The binder covers a surface on a YbgC/FadM family acyl-CoA thioesterase made up of an exposed strand edge, a neighbouring helix and the loop leading into that helix. All structures and effects described here come from computation, not from experiment.

Target sequence: MTRHSFPVRIYYEDTDFSGNVYHAAYLKFFERGRTEFLRDEGIHHSELAAEGIAFAVRSMEIAFDGAAHIDDLLDVTTEIAAVSGARLTLAQTILRDGVVLTRASVIVVAIRTSGGAARMPAAIRALADKKGTD

Starting minibinder, 73 residues: GPRLSPEQRQALEIFLAVQRGELRRVRVDARYLEQVAEAIEELPRSGRLSERELRELREIAAELRRQAARMPR

Predicted starting complex, target first:
């Protein structure tokens, strides 16, 4: 299966005073990658929210293998690892010129805006069924 | 300012190590982000950091708190 890919250019706003990208910025890059992955599959956060459903990140396991710097062009990849109940597990990677800088396993939960867990939307479950051949 | 708890000190050390490009494996959840933000907010003015650098770090802490607020407990 081809992984979804989304480019991110590093700007000064993503760096601290040392010129290195701070790790909260990586969380935003991962979030953009997830959002654009879903958008390319026709799934929009605004439409889910109109139906009373939002996504929240429950946790991430992140391995930082190298630093990003000003003017880097990063590639944020996203693929579905698992879907079960209210939970969506995503594998994400950030690369620079094909070299992995960061890997993440991201646990996303579907929640009702009124409170409590929601079943992962059918459109998301259908994507997991189509995660395809290795 | 006040002394950092052991947990806050560890979270800050990890935050700084990642910025330096040191290899780290981190579980990020709401508590972790809050501890990093709190550690940053407690940094003393009299340290080696300029007022501009402290202000930038405080903006980062605010972002960490916003991200933590969006995560379920």

## Step 1: V28I

What does V28I, in the binder's strand, do? Predicted affinity is essentially unchanged, and the starting design remains the baseline. Isoleucine keeps valine's backbone hydrogen bond to target Met60 and its contact with Ile62, and also reaches Leu27, while binder Phe15 loses target Tyr22.

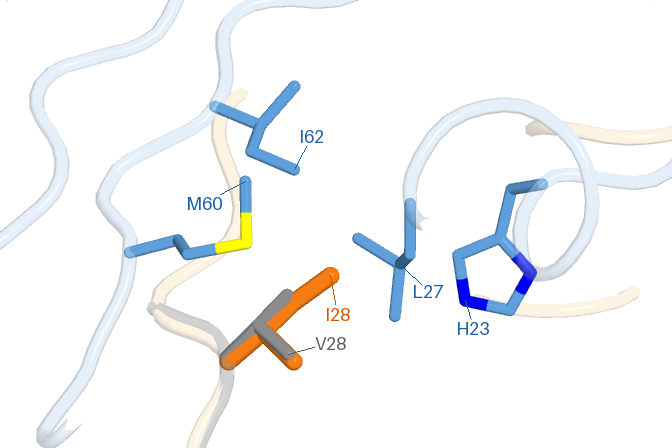
V28I, with the old side chain gray, the new one orange, and target His23, Leu27, Met60 and Ile62 blue. In every panel, a dashed line is a polar contact in that particular model; some don't hold up in repeat predictions, and the text doesn't count them.

## Step 2: Q19M and D29A

How do Q19M in the first helix and D29A in a loop fare? The modelled interaction gets far weaker. Binder Gln19 hydrogen-bonds to target Asp16 and Asn20, whereas binder Asp29 only grazes Arg58 and Ser59. Losing the polar glutamine may matter, but the variant cannot be placed reliably enough to tell.

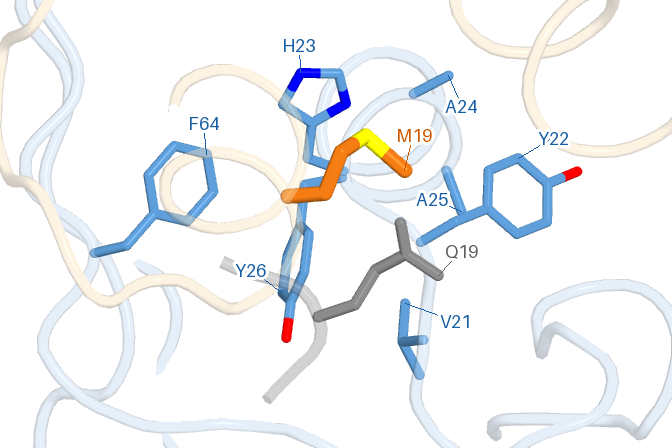
Q19M, overlaid on the earlier pose, near target Tyr22, His23 and Phe64.

## Step 3: R20E and P72V

What follows from R20E in the first helix and P72V in the tail? The predicted effect is positive, and both changes enter the baseline. Binder position 20 hardly meets the target either way. Val72 keeps proline's contacts with target Ala56 and Arg58, adds Val109 and forms a backbone hydrogen bond with Val57. Valine has the backbone NH that proline lacks, a plausible explanation, though neither change is tested alone.

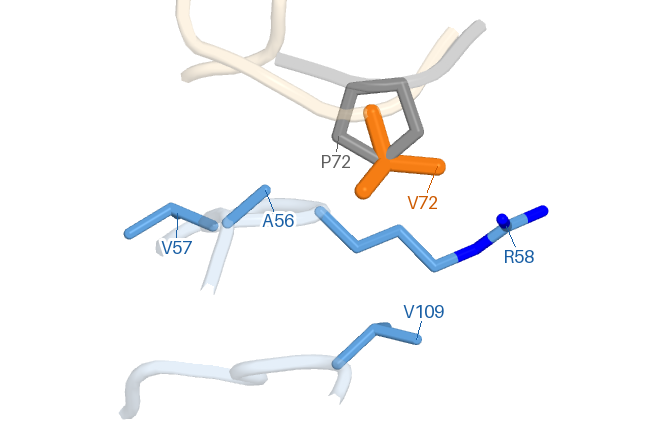
P72V beside target Ala56, Val57, Arg58 and Val109.

## Step 4: L33V and Q35L

Do L33V and Q35L, in the second helix, matter? Together they are predicted to boost binding, and both are kept. Neither new residue touches the target steadily, and binder Leu33's contact with target Leu27 disappears. The effect may be indirect: some packing is lost elsewhere, but binder Arg24 gains a salt bridge to target Asp65, and binder Glu56 and Arg70 gain hydrogen bonds to the target backbone at Phe17 and Val57, respectively.

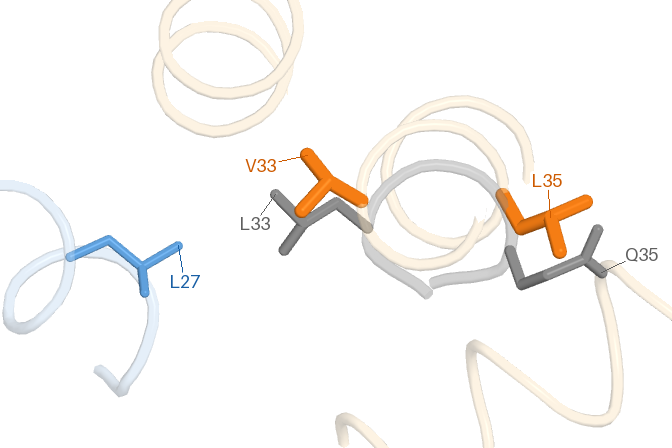
L33V and Q35L with target Leu27.

## Step 5: R24I and R70M

What about R24I, just before the strand, with R70M in the third helix? Predicted affinity is much lower. Ile24 retains the backbone bond to target Phe64 but cannot form the salt bridge to Asp65. Met70 loses both the salt bridge to target Glu31 and the backbone bond to Val57. These acidic target residues probably favor positive partners.

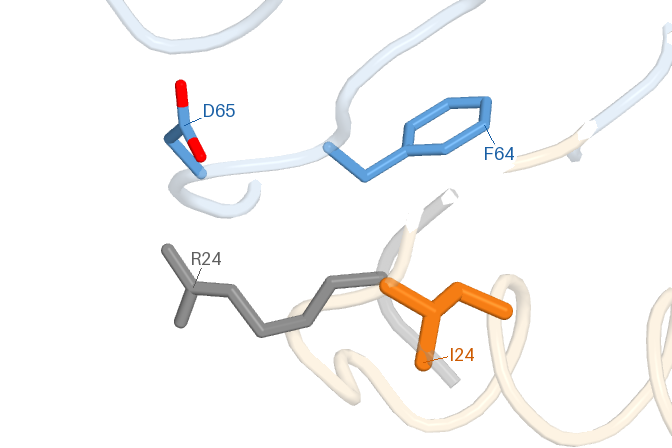
R24I next to target Phe64 and Asp65.

## Step 6: R27E and V28I

How does the strand respond to R27E with V28I? The variant is predicted to bind more weakly. Binder Arg27's salt bridge to target Glu61 gives way to two neighbouring negative charges, while Ile28 trades target Leu27 for Ile62. Since V28I alone is neutral in the starting design, repulsion is the likelier cause.

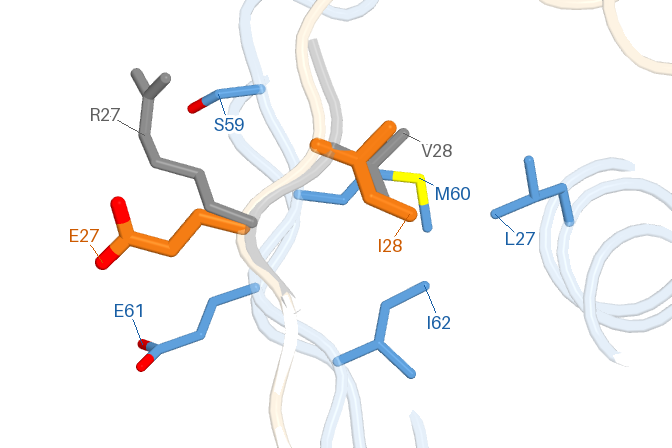
V28I and R27E with target Leu27, Met60, Glu61 and Ile62.

## Step 7: V26W and R70T

What happens with V26W in the strand and R70T in the third helix? The predicted effect is negative. Trp26 keeps the backbone bond to target Ile62 and spreads over His23, Ala24, Leu27, Ile62 and Phe64. Thr70 holds the backbone bond to target Val57 but loses the Glu31 salt bridge. Crowding or the missing charge could outweigh the added packing.

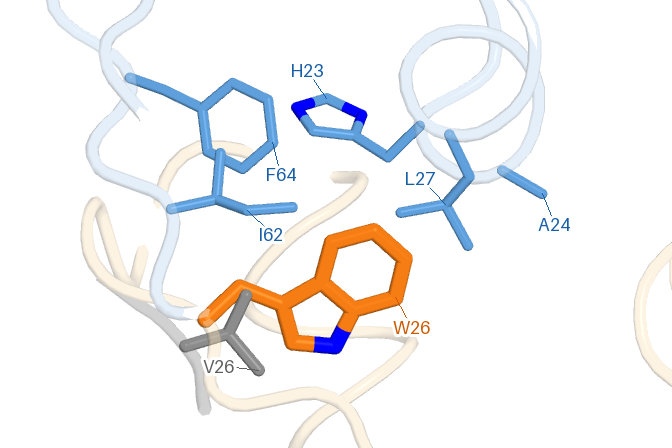
V26W among target His23, Ala24, Leu27, Ile62 and Phe64.

## Step 8: V18L and R52M

Where do V18L and R52M, in the first and third helices, lead? The modelled interaction gets weaker. Leu18 touches target His23 and Phe64 just as valine does, while Met52 largely gives up arginine's contact with target Phe17. That loss may contribute, as may leucine's different shape.

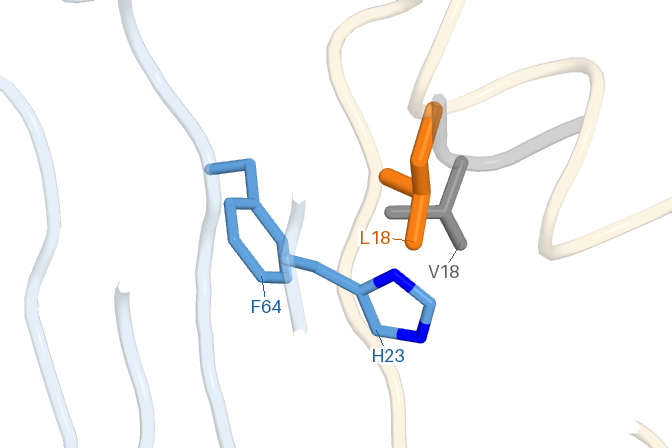
V18L against target His23 and Phe64.

## Step 9: R25Q and Q67V

What comes of R25Q in the strand and Q67V in the third helix? They are predicted to diminish binding sharply. Binder Arg25 rests on target Ala63, which glutamine only brushes. Val67 loses the hydrogen bond to target Glu31 and most contact with Leu27, and binder Arg24's salt bridge also goes. Both replacements may be too short.

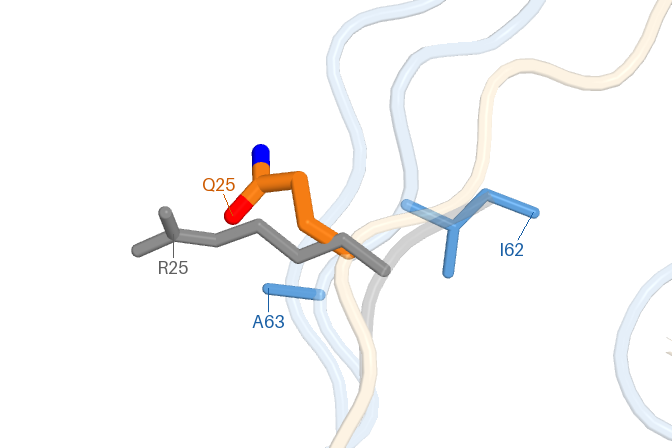
R25Q near target Ile62 and Ala63.

## Step 10: V18M

How does V18M do on its own? Predicted affinity is lower. Methionine still touches target Phe64, but a backbone hydrogen bond replaces the packing against His23, and binder Glu56 stops leaning on target Phe17. Together with step 8, this suggests that the site prefers a compact side chain.

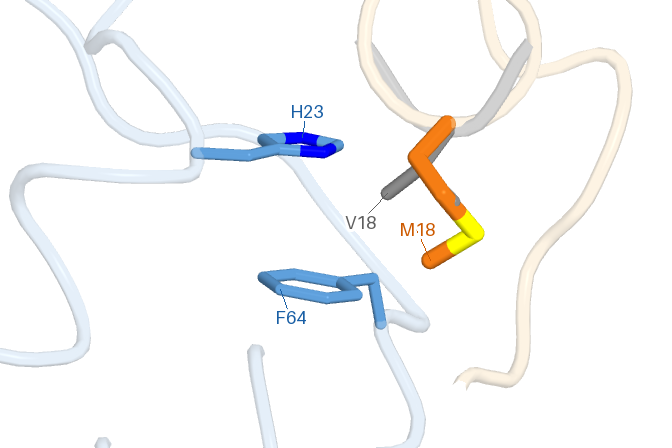
V18M beside target His23 and Phe64.

## Step 11: M71F

Does M71F in the tail make a difference? The predicted effect is neutral, so methionine stays. Either hydrophobic side chain lies against target Val57, and a new hydrogen bond from binder Glu56 to target Tyr22 brings no evident benefit.

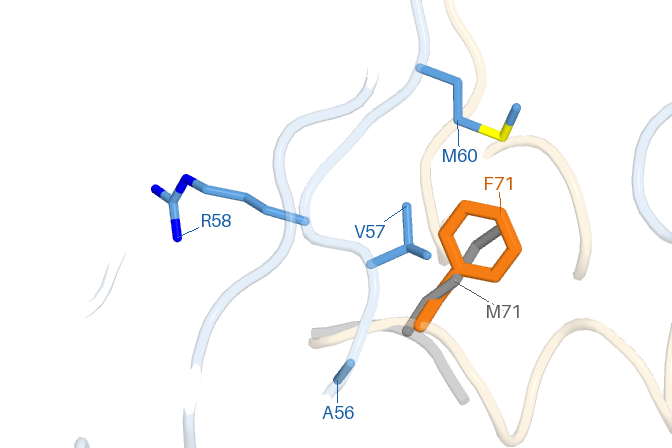
M71F with target Ala56, Val57, Arg58 and Met60.

## Step 12: R25F and V26W

What if the strand takes two aromatic residues, R25F and V26W? The design is predicted to bind far more weakly. Phe25 contacts target Glu61 in place of Ala63. Trp26 again adds packing around target His23 and Phe64, while binder Val28 loses target Leu27. Bulky rings may fit this strand poorly, though their separate effects are unknown.

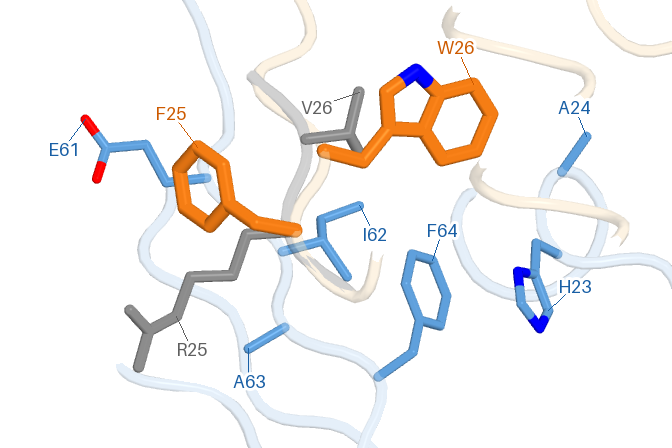
V26W and R25F with target His23, Ala24 and Glu61 through Phe64.

## Step 13: Q67N

What does shortening a third-helix side chain through Q67N do? The modelled interaction gets weaker. Asparagine still touches target Leu27 but loses the hydrogen bond to Glu31, and binder Glu63 parts from target Lys28. As in step 9, glutamine's reach appears to matter.

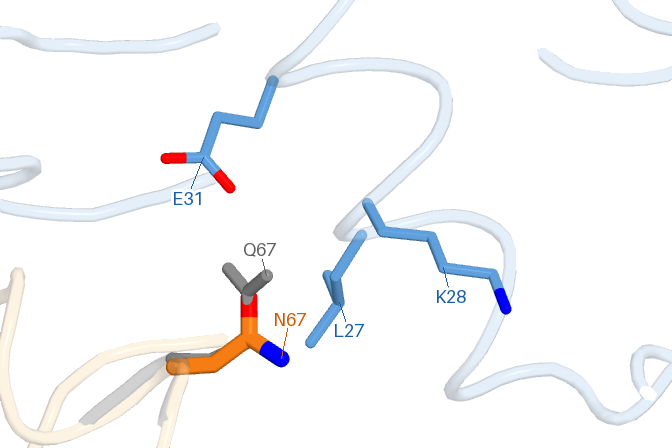
Q67N near target Leu27, Lys28 and Glu31.

## Step 14: E63I

How does E63I, a turn earlier in that helix, fare? The design is predicted to bind more tightly and becomes the baseline. Glutamate touches only target Lys28, whereas isoleucine also covers Ala24 and Ala25, small nonpolar residues that probably suit a hydrophobic partner. Target Tyr22 gains packing from binder Glu56 and a hydrogen bond from binder Glu59, while losing binder Gln19.

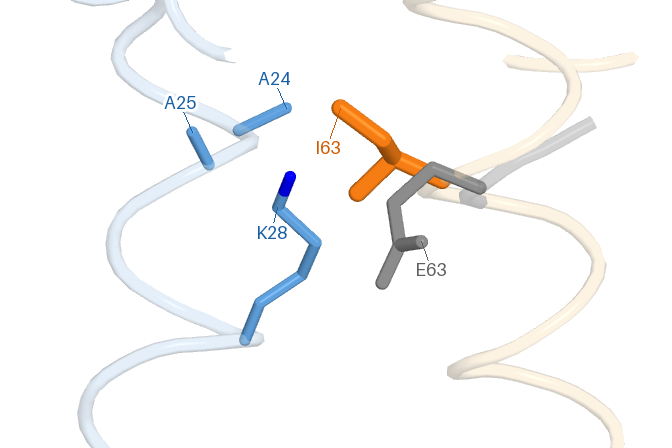
E63I against target Ala24, Ala25 and Lys28.

## Step 15: I63Y

And I63Y at the same position? It is predicted to diminish binding. Tyrosine contacts target Leu27 and Lys28 and hydrogen-bonds to the latter's backbone, but leaves both alanines. Binder Glu56 and Glu59 also lose hydrogen bonds to the target loop. The ring may be too large for the patch that isoleucine covers.

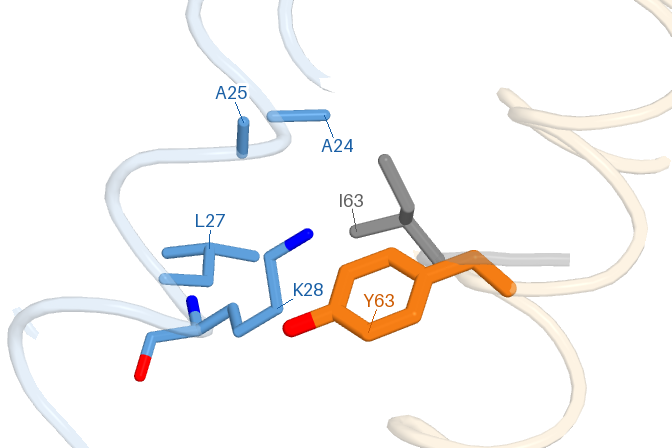
I63Y with target Ala24, Ala25, Leu27 and Lys28.

## Step 16: V26M and I63T

What results from V26M in the strand with I63T? Predicted affinity is far lower. The binder shifts, and neither new residue keeps a stable contact, so the backbone bond to target Ile62 and the packing against Ala24, Ala25 and Lys28 vanish. Either change could be responsible.

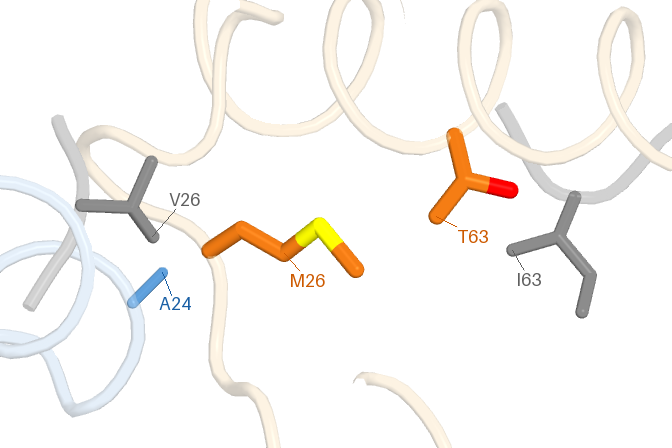
V26M and I63T near target Ala24, with the old binder overlaid on the new pose.

## What the target favors

The best design comes from step 14. It carries R20E, L33V, Q35L, E63I and P72V and is predicted to bind far more tightly than the start.

Its sequence: GPRLSPEQRQALEIFLAVQEGELRRVRVDARYVELVAEAIEELPRSGRLSERELRELREIAAILRRQAARMVR

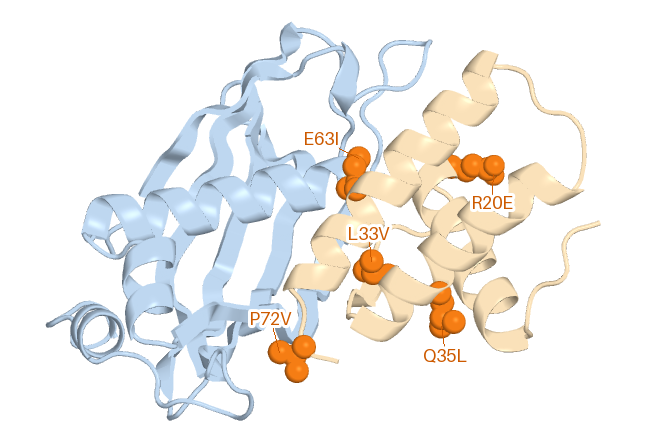
The final complex, with the target pale blue, the binder pale orange and the changed side chains as orange spheres.

The predictions favor backbone pairing along the target's strand: binder Arg24, Val26 and Val28 pair with target Phe64, Ile62 and Met60, and binder Arg70 and Val72 with target Val57. They also appear to favor positive charges at binder positions 24 and 27, opposite target Asp65 and Glu61.

Against the target's helix, the preferred binder residues are a compact valine at 18, a hydrophobic isoleucine at 63 and a glutamine at 67 that reaches target Glu31. Binder Gln19 hydrogen-bonds to target His23, while binder Arg52, Glu56, Glu59 and Ile60 cover the target loop around Phe17 and Tyr22.

The predictions argue against enlarging binder position 18, shortening 67 or placing tyrosine at 63. Paired changes also caution, less conclusively, against bulk at 26 and against replacing Gln19 or the interface arginines.